# Side-chain swaps in a nanobody directed at YfdD

The starting design was a 115-residue nanobody modelled against the UPF0223 protein YfdD from Bacilli, lying along a loop near the target's N-terminus and the neighbouring helices.

Target sequence: MKENYNYPLDLSWSTTEMTEVLSFFNQVEKFYESKVEKEVFLESYNAFKKIVPSKMQEKQLGRDFELSSGYSLYHAVKEVKASGKRFVSADKA

Starting design: QLQLVESGGGLVQAGGSMRLSCAASRNIINYIVGWHRQAPGKQRELVAKIDGTSPEYADSVKGRFTISRDNTKNTVYLQMNSLKVEDTAVYYCAANLKGSINAYWGQGTQVTVSS

Predicted starting complex, target first:
């Protein structure tokens, strides 16, 4: 797991909301660093969308997270949704 | 650009106490400031945050940890009492303006609680 890069967060979110956003970022990290279970990943994404329902905000968070971590939220969600497998990981070229 | 520097971490025996400091490079009166921690192999988690004078804590630390701020010193503190081995982690200070998603993070300070 990568250490000490900035997460884009709104600290005004409740503790529950912040936990769910961080959990989704962790799912994206696992997608790139190892693998994720499709159902678990998508449940986490859906919880994240309830907290960040605006597509504009989601894109901003995704851009900021990618600048910090190198991981694309958009690519991860797209690949997991498209996969027919129970476990999904980033295709390392 | 807001810079945050954590200090005060180290080794402590279970049951002990430790105080962490987060020094900000400028005035933080309009910022929400929080402490997060990350143990090896685990996701980063909120420990405590303070909005103005209103603190909020994760359930795992309630009654043991106290967050406070001194706006005249641009510093936020985390007093940790009754420390447990499971509190072992790198502790990160984070801050953002209210309504912003652009949080600033420090480099972290290691806290190790030995049994």

All structures, and every judgement of stronger, weaker or unchanged binding, were computed rather than measured. Numbering is sequential along each chain and follows no antibody scheme.

Binder Lys49, Asn96, Ile101 and Trp105 hydrogen-bonded to the target loop's backbone, while binder Ile32 rested against target Leu11 and Ser12. On the helices, binder Leu46 met target Thr15 and Met18, binder Glu56 hydrogen-bonded to Thr15, and binder Gln43 lay against target Ser23 and Asn26. Each round's swaps were made in the best binder so far, called the parent.

## 1. Gly34Ala

Gly34Ala left the binder about as sticky toward the target as before in the prediction. The added CDR1 methyl turned a glancing contact with target Leu11 into packing, without evident benefit, and was not kept.

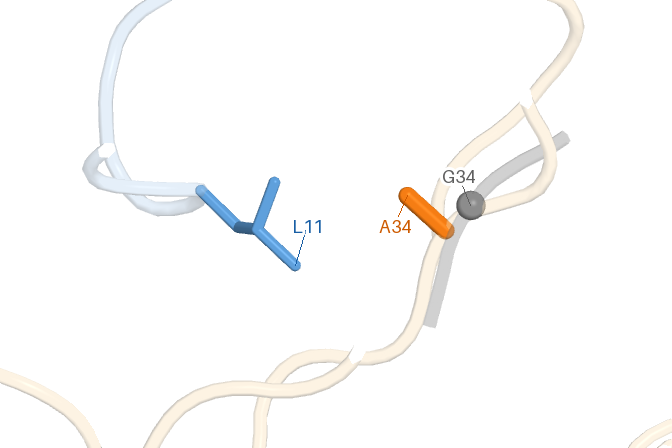
Gly34Ala beside target Leu11, with the old side chain gray, the new one orange and target residues blue. These views use one predicted model apiece and draw its polar contacts as dashes; the text goes by what most predictions agree on, which may be fewer bonds.

## 2. Lys98Arg

The computed binding call for Lys98Arg was no change. The CDR3 lysine had no stable target contact, and arginine, which preserves the charge, could not be placed reliably. The parent was retained.

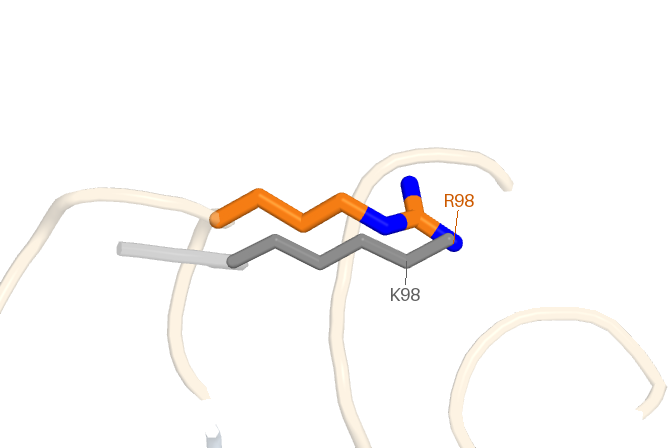
Lys98Arg, with no target residue near enough to draw.

## 3. Ile32Val/Ala103Leu

In predicted binding, the Ile32Val/Ala103Leu variant was impaired. Binder Ile32 had rested on target Leu11 and Ser12, while Ala103 in CDR3 grazed target Tyr7 and Leu9. The variant's placement was uncertain, and neither swap could be blamed alone. Both were dropped.

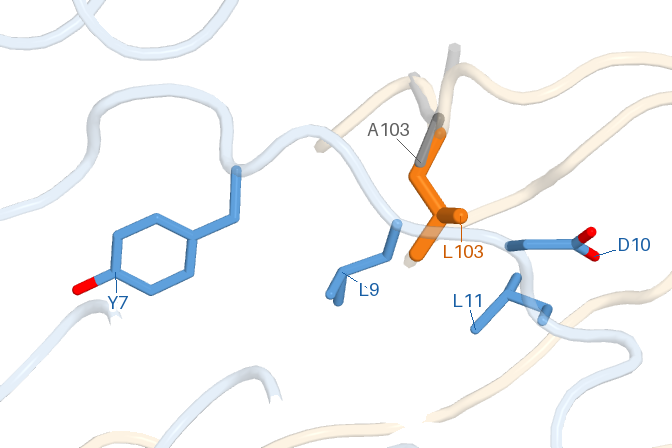
Ala103Leu laid onto the parent's pose, with target Tyr7, Leu9, Asp10 and Leu11.

## 4. Gly34Arg

Gly34Arg was predicted to make the binder less sticky and was discarded. Glycine had just reached target Leu11, and no dependable arrangement emerged for arginine. A long, charged side chain probably fitted poorly beside that leucine.

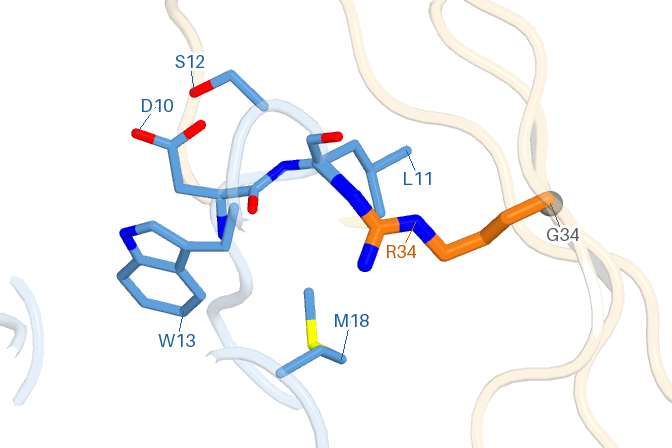
Gly34Arg with target Asp10, Leu11, Ser12, Trp13 and Met18.

## 5. Asn102Trp

For Asn102Trp, the computed call was a loss of binding. The CDR3 asparagine had only brushed target Leu9. The bulky indole may have lacked room, although the modelled pose was too uncertain to show this. Asparagine stayed.

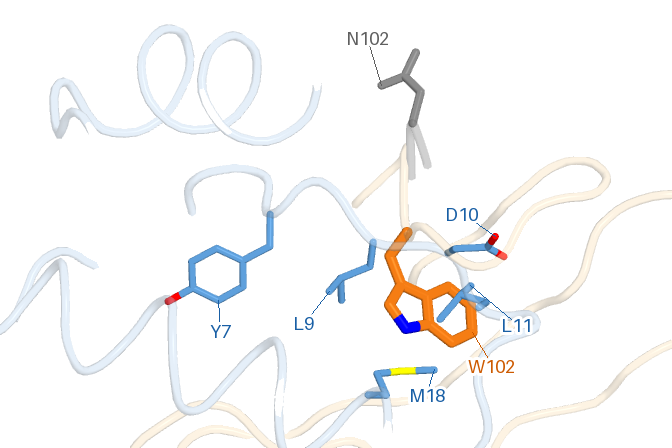
Asn102Trp laid onto the parent's pose, near target Tyr7, Leu9 and Leu11.

## 6. Ile101Tyr

Binding-wise, the Ile101Tyr variant was predicted to be improved. This CDR3 position kept its backbone hydrogen bond to target Leu9 and its packing against target Leu61, while exchanging target Gln60 for Asp10, Trp13 and Gln57. A broad ring with a polar tip plausibly suited this mixed polar and hydrophobic surface. The variant became the parent.

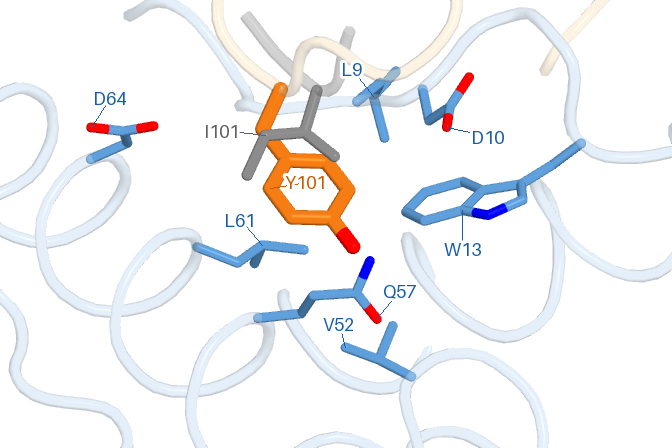
Ile101Tyr among target Leu9, Asp10, Trp13, Gln57 and Leu61.

## 7. Glu56Tyr/Ser100Tyr

Glu56Tyr/Ser100Tyr rendered the modelled binder less sticky. In CDR2, Glu56 had leaned on target Thr15, whereas tyrosine found no lasting partner. Binder position 100 still only skimmed target Leu9 and Asp10. Binder Tyr101 gained a hydrogen bond to target Gln57, but binder Lys49 lost its bond to the target Ser12 backbone. Neither swap was tested alone or kept.

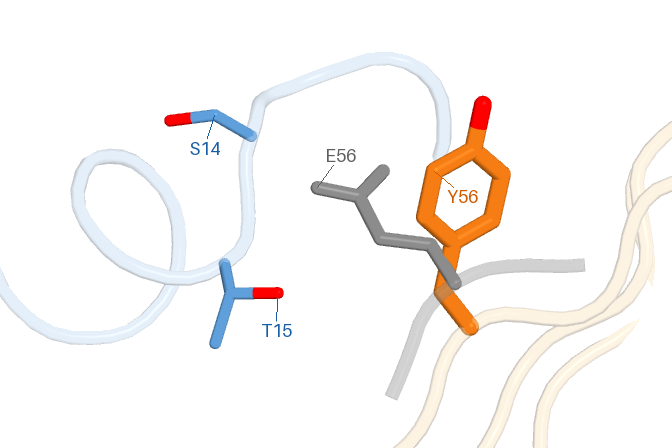
Glu56Tyr beside target Ser14 and Thr15.

## 8. Asn96Gln

The predicted binding call for Asn96Gln was a large loss. Asn96 in CDR3 had hydrogen-bonded to the backbone of target Leu9 and Leu11 and nestled against Leu11. Glutamine could not be positioned with confidence. Because it retains the amide, its extra length was the likelier problem. The parent stood.

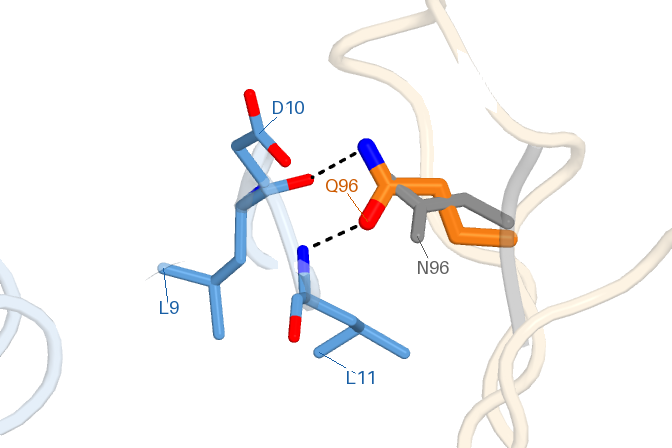
Asn96Gln with target Leu9, Asp10 and Leu11.

## 9. Gly99Glu

The Gly99Glu variant was essentially unchanged in computed binding and was not adopted. The CDR3 glycine had grazed target Asp10, and glutamate only grazed Asp10 and Ser12. A new hydrogen bond from binder Gln43 to target Ser23 brought no apparent advantage.

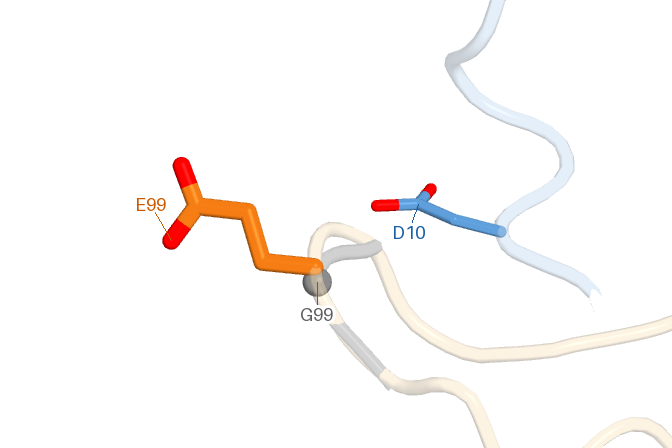
Gly99Glu beside target Asp10.

## 10. Asn96Gln/Lys98Thr

Asn96Gln/Lys98Thr made the binder far less sticky in the prediction and was rejected. No trustworthy pose emerged. Binder Lys98 had lacked a steady partner, whereas binder Asn96 had bonded to the target backbone, and round 8 suggested that glutamine alone could account for the loss.

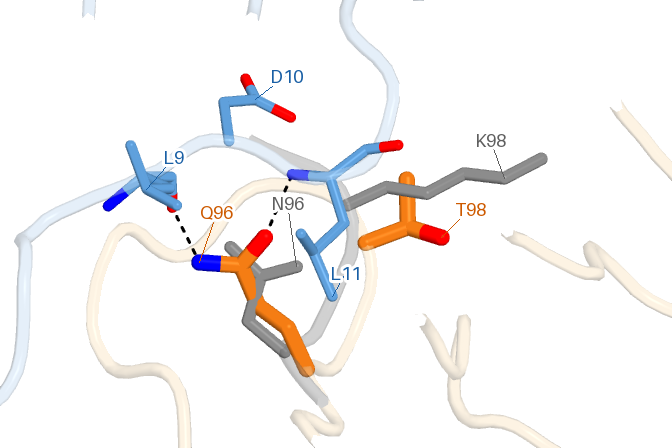
Asn96Gln/Lys98Thr with target Leu9, Asp10 and Leu11.

## 11. Gly34Val

The computed call for Gly34Val was a large loss of binding. Glycine's faint contact with target Leu11 gave way to an uncertain pose. With alanine tolerated and arginine disfavored, this site appeared to have room for little beyond a methyl group. Glycine stayed.

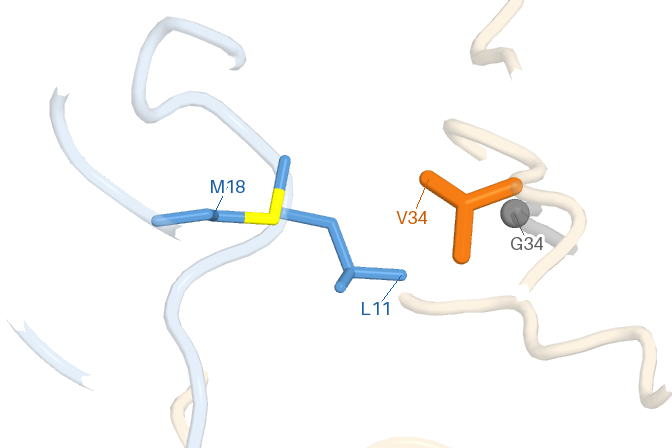
Gly34Val with target Leu11 and Met18.

## 12. Thr53Asp/Tyr101Ile

Predicted binding of the Thr53Asp/Tyr101Ile variant was impaired. Position 53 in CDR2 held no steady contact either way. Binder Ile101 met target Asp10, Gln60 and Leu61 but lacked tyrosine's packing with Trp13 and Gln57, and binder residues 96 and 101 both lost their bonds to the target Leu9 backbone. This agreed with round 6, although the aspartate may have contributed. The pair was dropped.

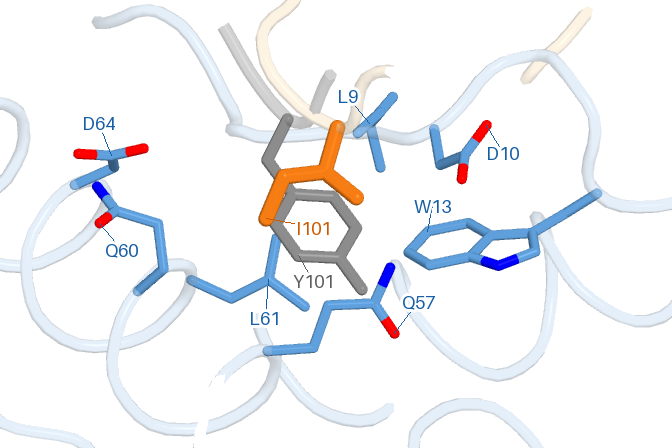
Tyr101Ile among target Asp10, Trp13, Gln57, Gln60 and Leu61.

## 13. Lys49Leu

Lys49Leu was predicted to leave the binder far less sticky. The CDR2 lysine had hydrogen-bonded to the backbone of target Leu11, Ser12 and Trp13. Leucine, whose placement was unresolved, has no side-chain donor, which probably explained the loss. Lysine was retained.

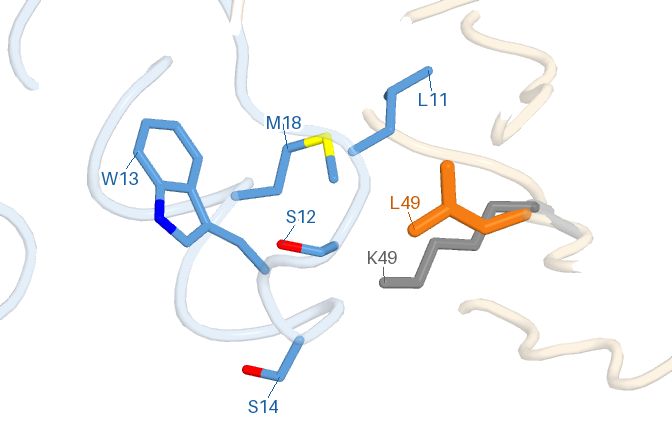
Lys49Leu laid onto the parent's pose, near target Leu11, Ser12 and Trp13.

## 14. Ala95Ile

The modelled binding call for Ala95Ile was a loss. Both residues made only marginal contact with target Leu11, but binder Tyr101 lost its backbone bond to target Leu9. Extra bulk at the base of CDR3 may have shifted that loop. The swap was discarded.

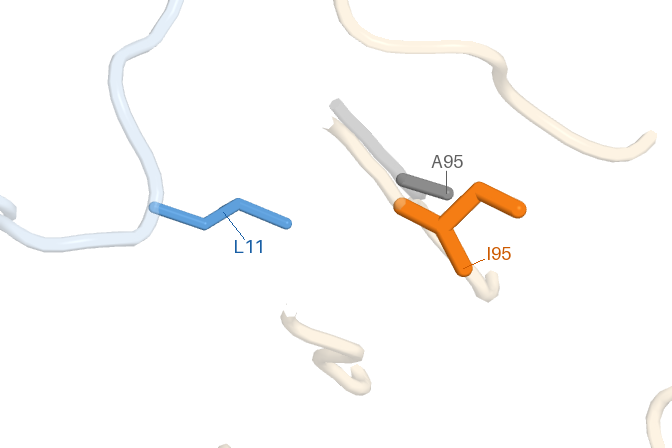
Ala95Ile beside target Leu11.

## 15. Lys49Tyr

Binding-wise, the Lys49Tyr variant was predicted to be severely impaired and was set aside. Its pose was unreliable, but a rigid phenol presumably could not reproduce the flexible lysine's bonds to the backbone of target Leu11, Ser12 and Trp13.

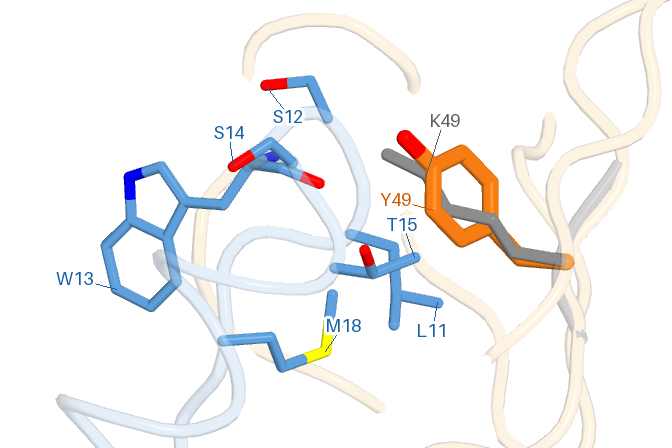
Lys49Tyr laid onto the parent's pose, near target Leu11, Ser12, Trp13 and Thr15.

## 16. Asn96Gly

Asn96Gly rendered the binder far stickier in the prediction, and this variant became the parent. Glycine gave up the hydrogen bonds to target Leu9 and Leu11 and scarcely reached Leu11, while binder Gln43 gained a bond to target Ser23. These contacts did not explain so large a gain. The preference for glycine over asparagine over glutamine suggested that relief of crowding, or greater backbone freedom, outweighed the lost bonds.

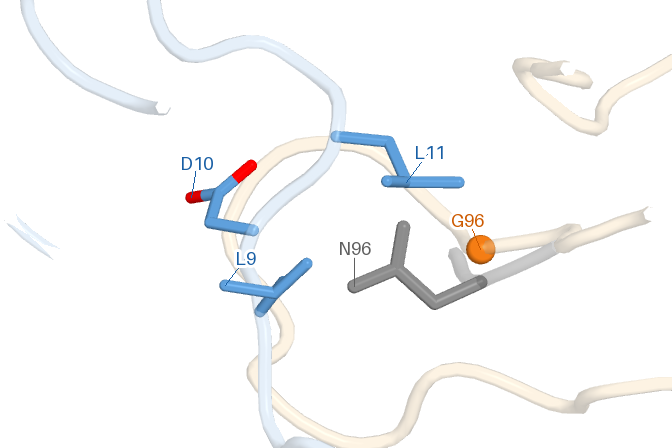
Asn96Gly with target Leu9, Asp10 and Leu11.

## 17. Tyr101Gly

For Tyr101Gly, the predicted binding call was a loss. The backbone bond to target Leu9 survived, but packing with target Asp10, Trp13, Gln57 and Leu61 vanished, implying that the ring itself mattered. Binder Ala103 settled against target Leu11, and binder Gln43 lost its bond to target Ser23. Tyrosine stayed.

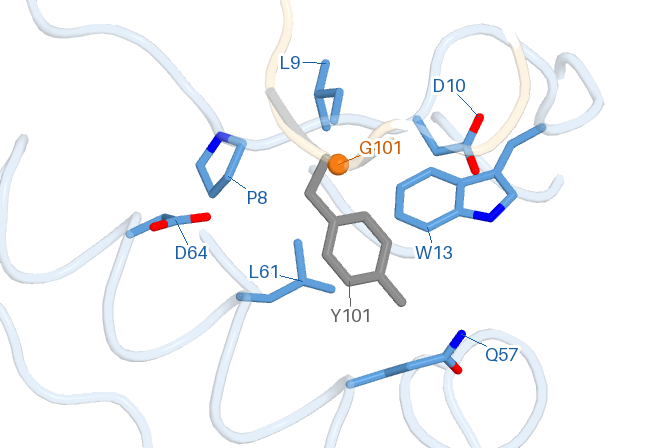
Tyr101Gly among target Leu9, Asp10, Trp13, Gln57 and Leu61.

## 18. Ala95Leu/Lys98Leu

The Ala95Leu/Lys98Leu variant was greatly impaired in computed binding. Binder position 95 still only brushed target Leu11. Binder Lys98 had by now come to rest on target Ser12, which leucine hardly reached, and binder Gly99 lost its backbone bond to target Asp10. CDR3 may have been displaced, though the swaps' effects could not be separated. Neither was kept.

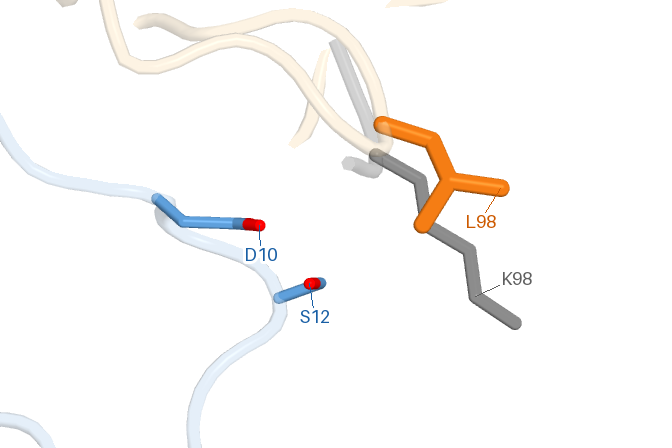
Lys98Leu with target Asp10 and Ser12.

## 19. Lys49Arg/Glu56Leu

Lys49Arg/Glu56Leu was predicted to make the binder stickier, and both swaps were kept. In the parent, lysine bonded to the backbone of target Leu11 and Trp13. Arginine, with its wider spread of donors, also bonded to and lay against target Ser12. Leucine preserved packing with target Thr15 but lost glutamate's bond to its backbone. Binder Ala94 and Tyr101 gained packing with target Leu11 and Pro8, respectively. Neither swap could be credited alone.

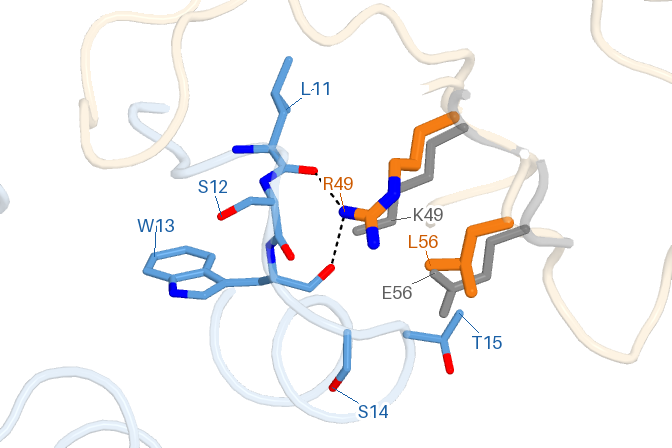
Lys49Arg/Glu56Leu with target Leu11 through Thr15.

## The resulting design and the target's preferences

The best design carried Lys49Arg/Glu56Leu/Asn96Gly/Ile101Tyr. It was predicted to bind far better than the starting design, with a confidently modelled interface.

Final design: QLQLVESGGGLVQAGGSMRLSCAASRNIINYIVGWHRQAPGKQRELVARIDGTSPLYADSVKGRFTISRDNTKNTVYLQMNSLKVEDTAVYYCAAGLKGSYNAYWGQGTQVTVSS

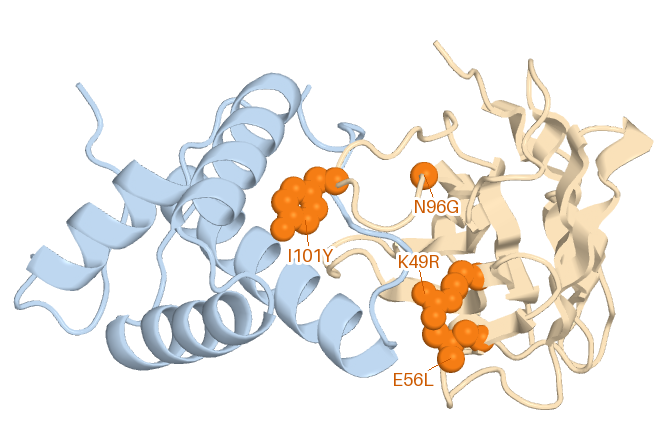
The final complex, with the target pale blue, the binder pale orange and side chains differing from the start as orange spheres.

The predictions favored a binder that followed the target backbone from Tyr7 to Trp13, hydrogen-bonding through binder Arg49, Trp105 and the main chain of Gly99 and Tyr101. They preferred a long, positively charged donor at binder position 49, and tyrosine at 101 to bridge the target loop and helical Gln57 and Leu61. Binder Ile32, Gln43, Arg44, Leu46, Ala94 and Lys98 supplied surrounding contacts, as did Leu56, which was tested only alongside Arg49.

Near target Leu11, the predictions favored small binder residues: glycine at 96, glycine or alanine at 34, and alanine at 95. They disfavored added bulk at those sites, tryptophan at 102, leucine or tyrosine at 49, and removal of the ring at 101.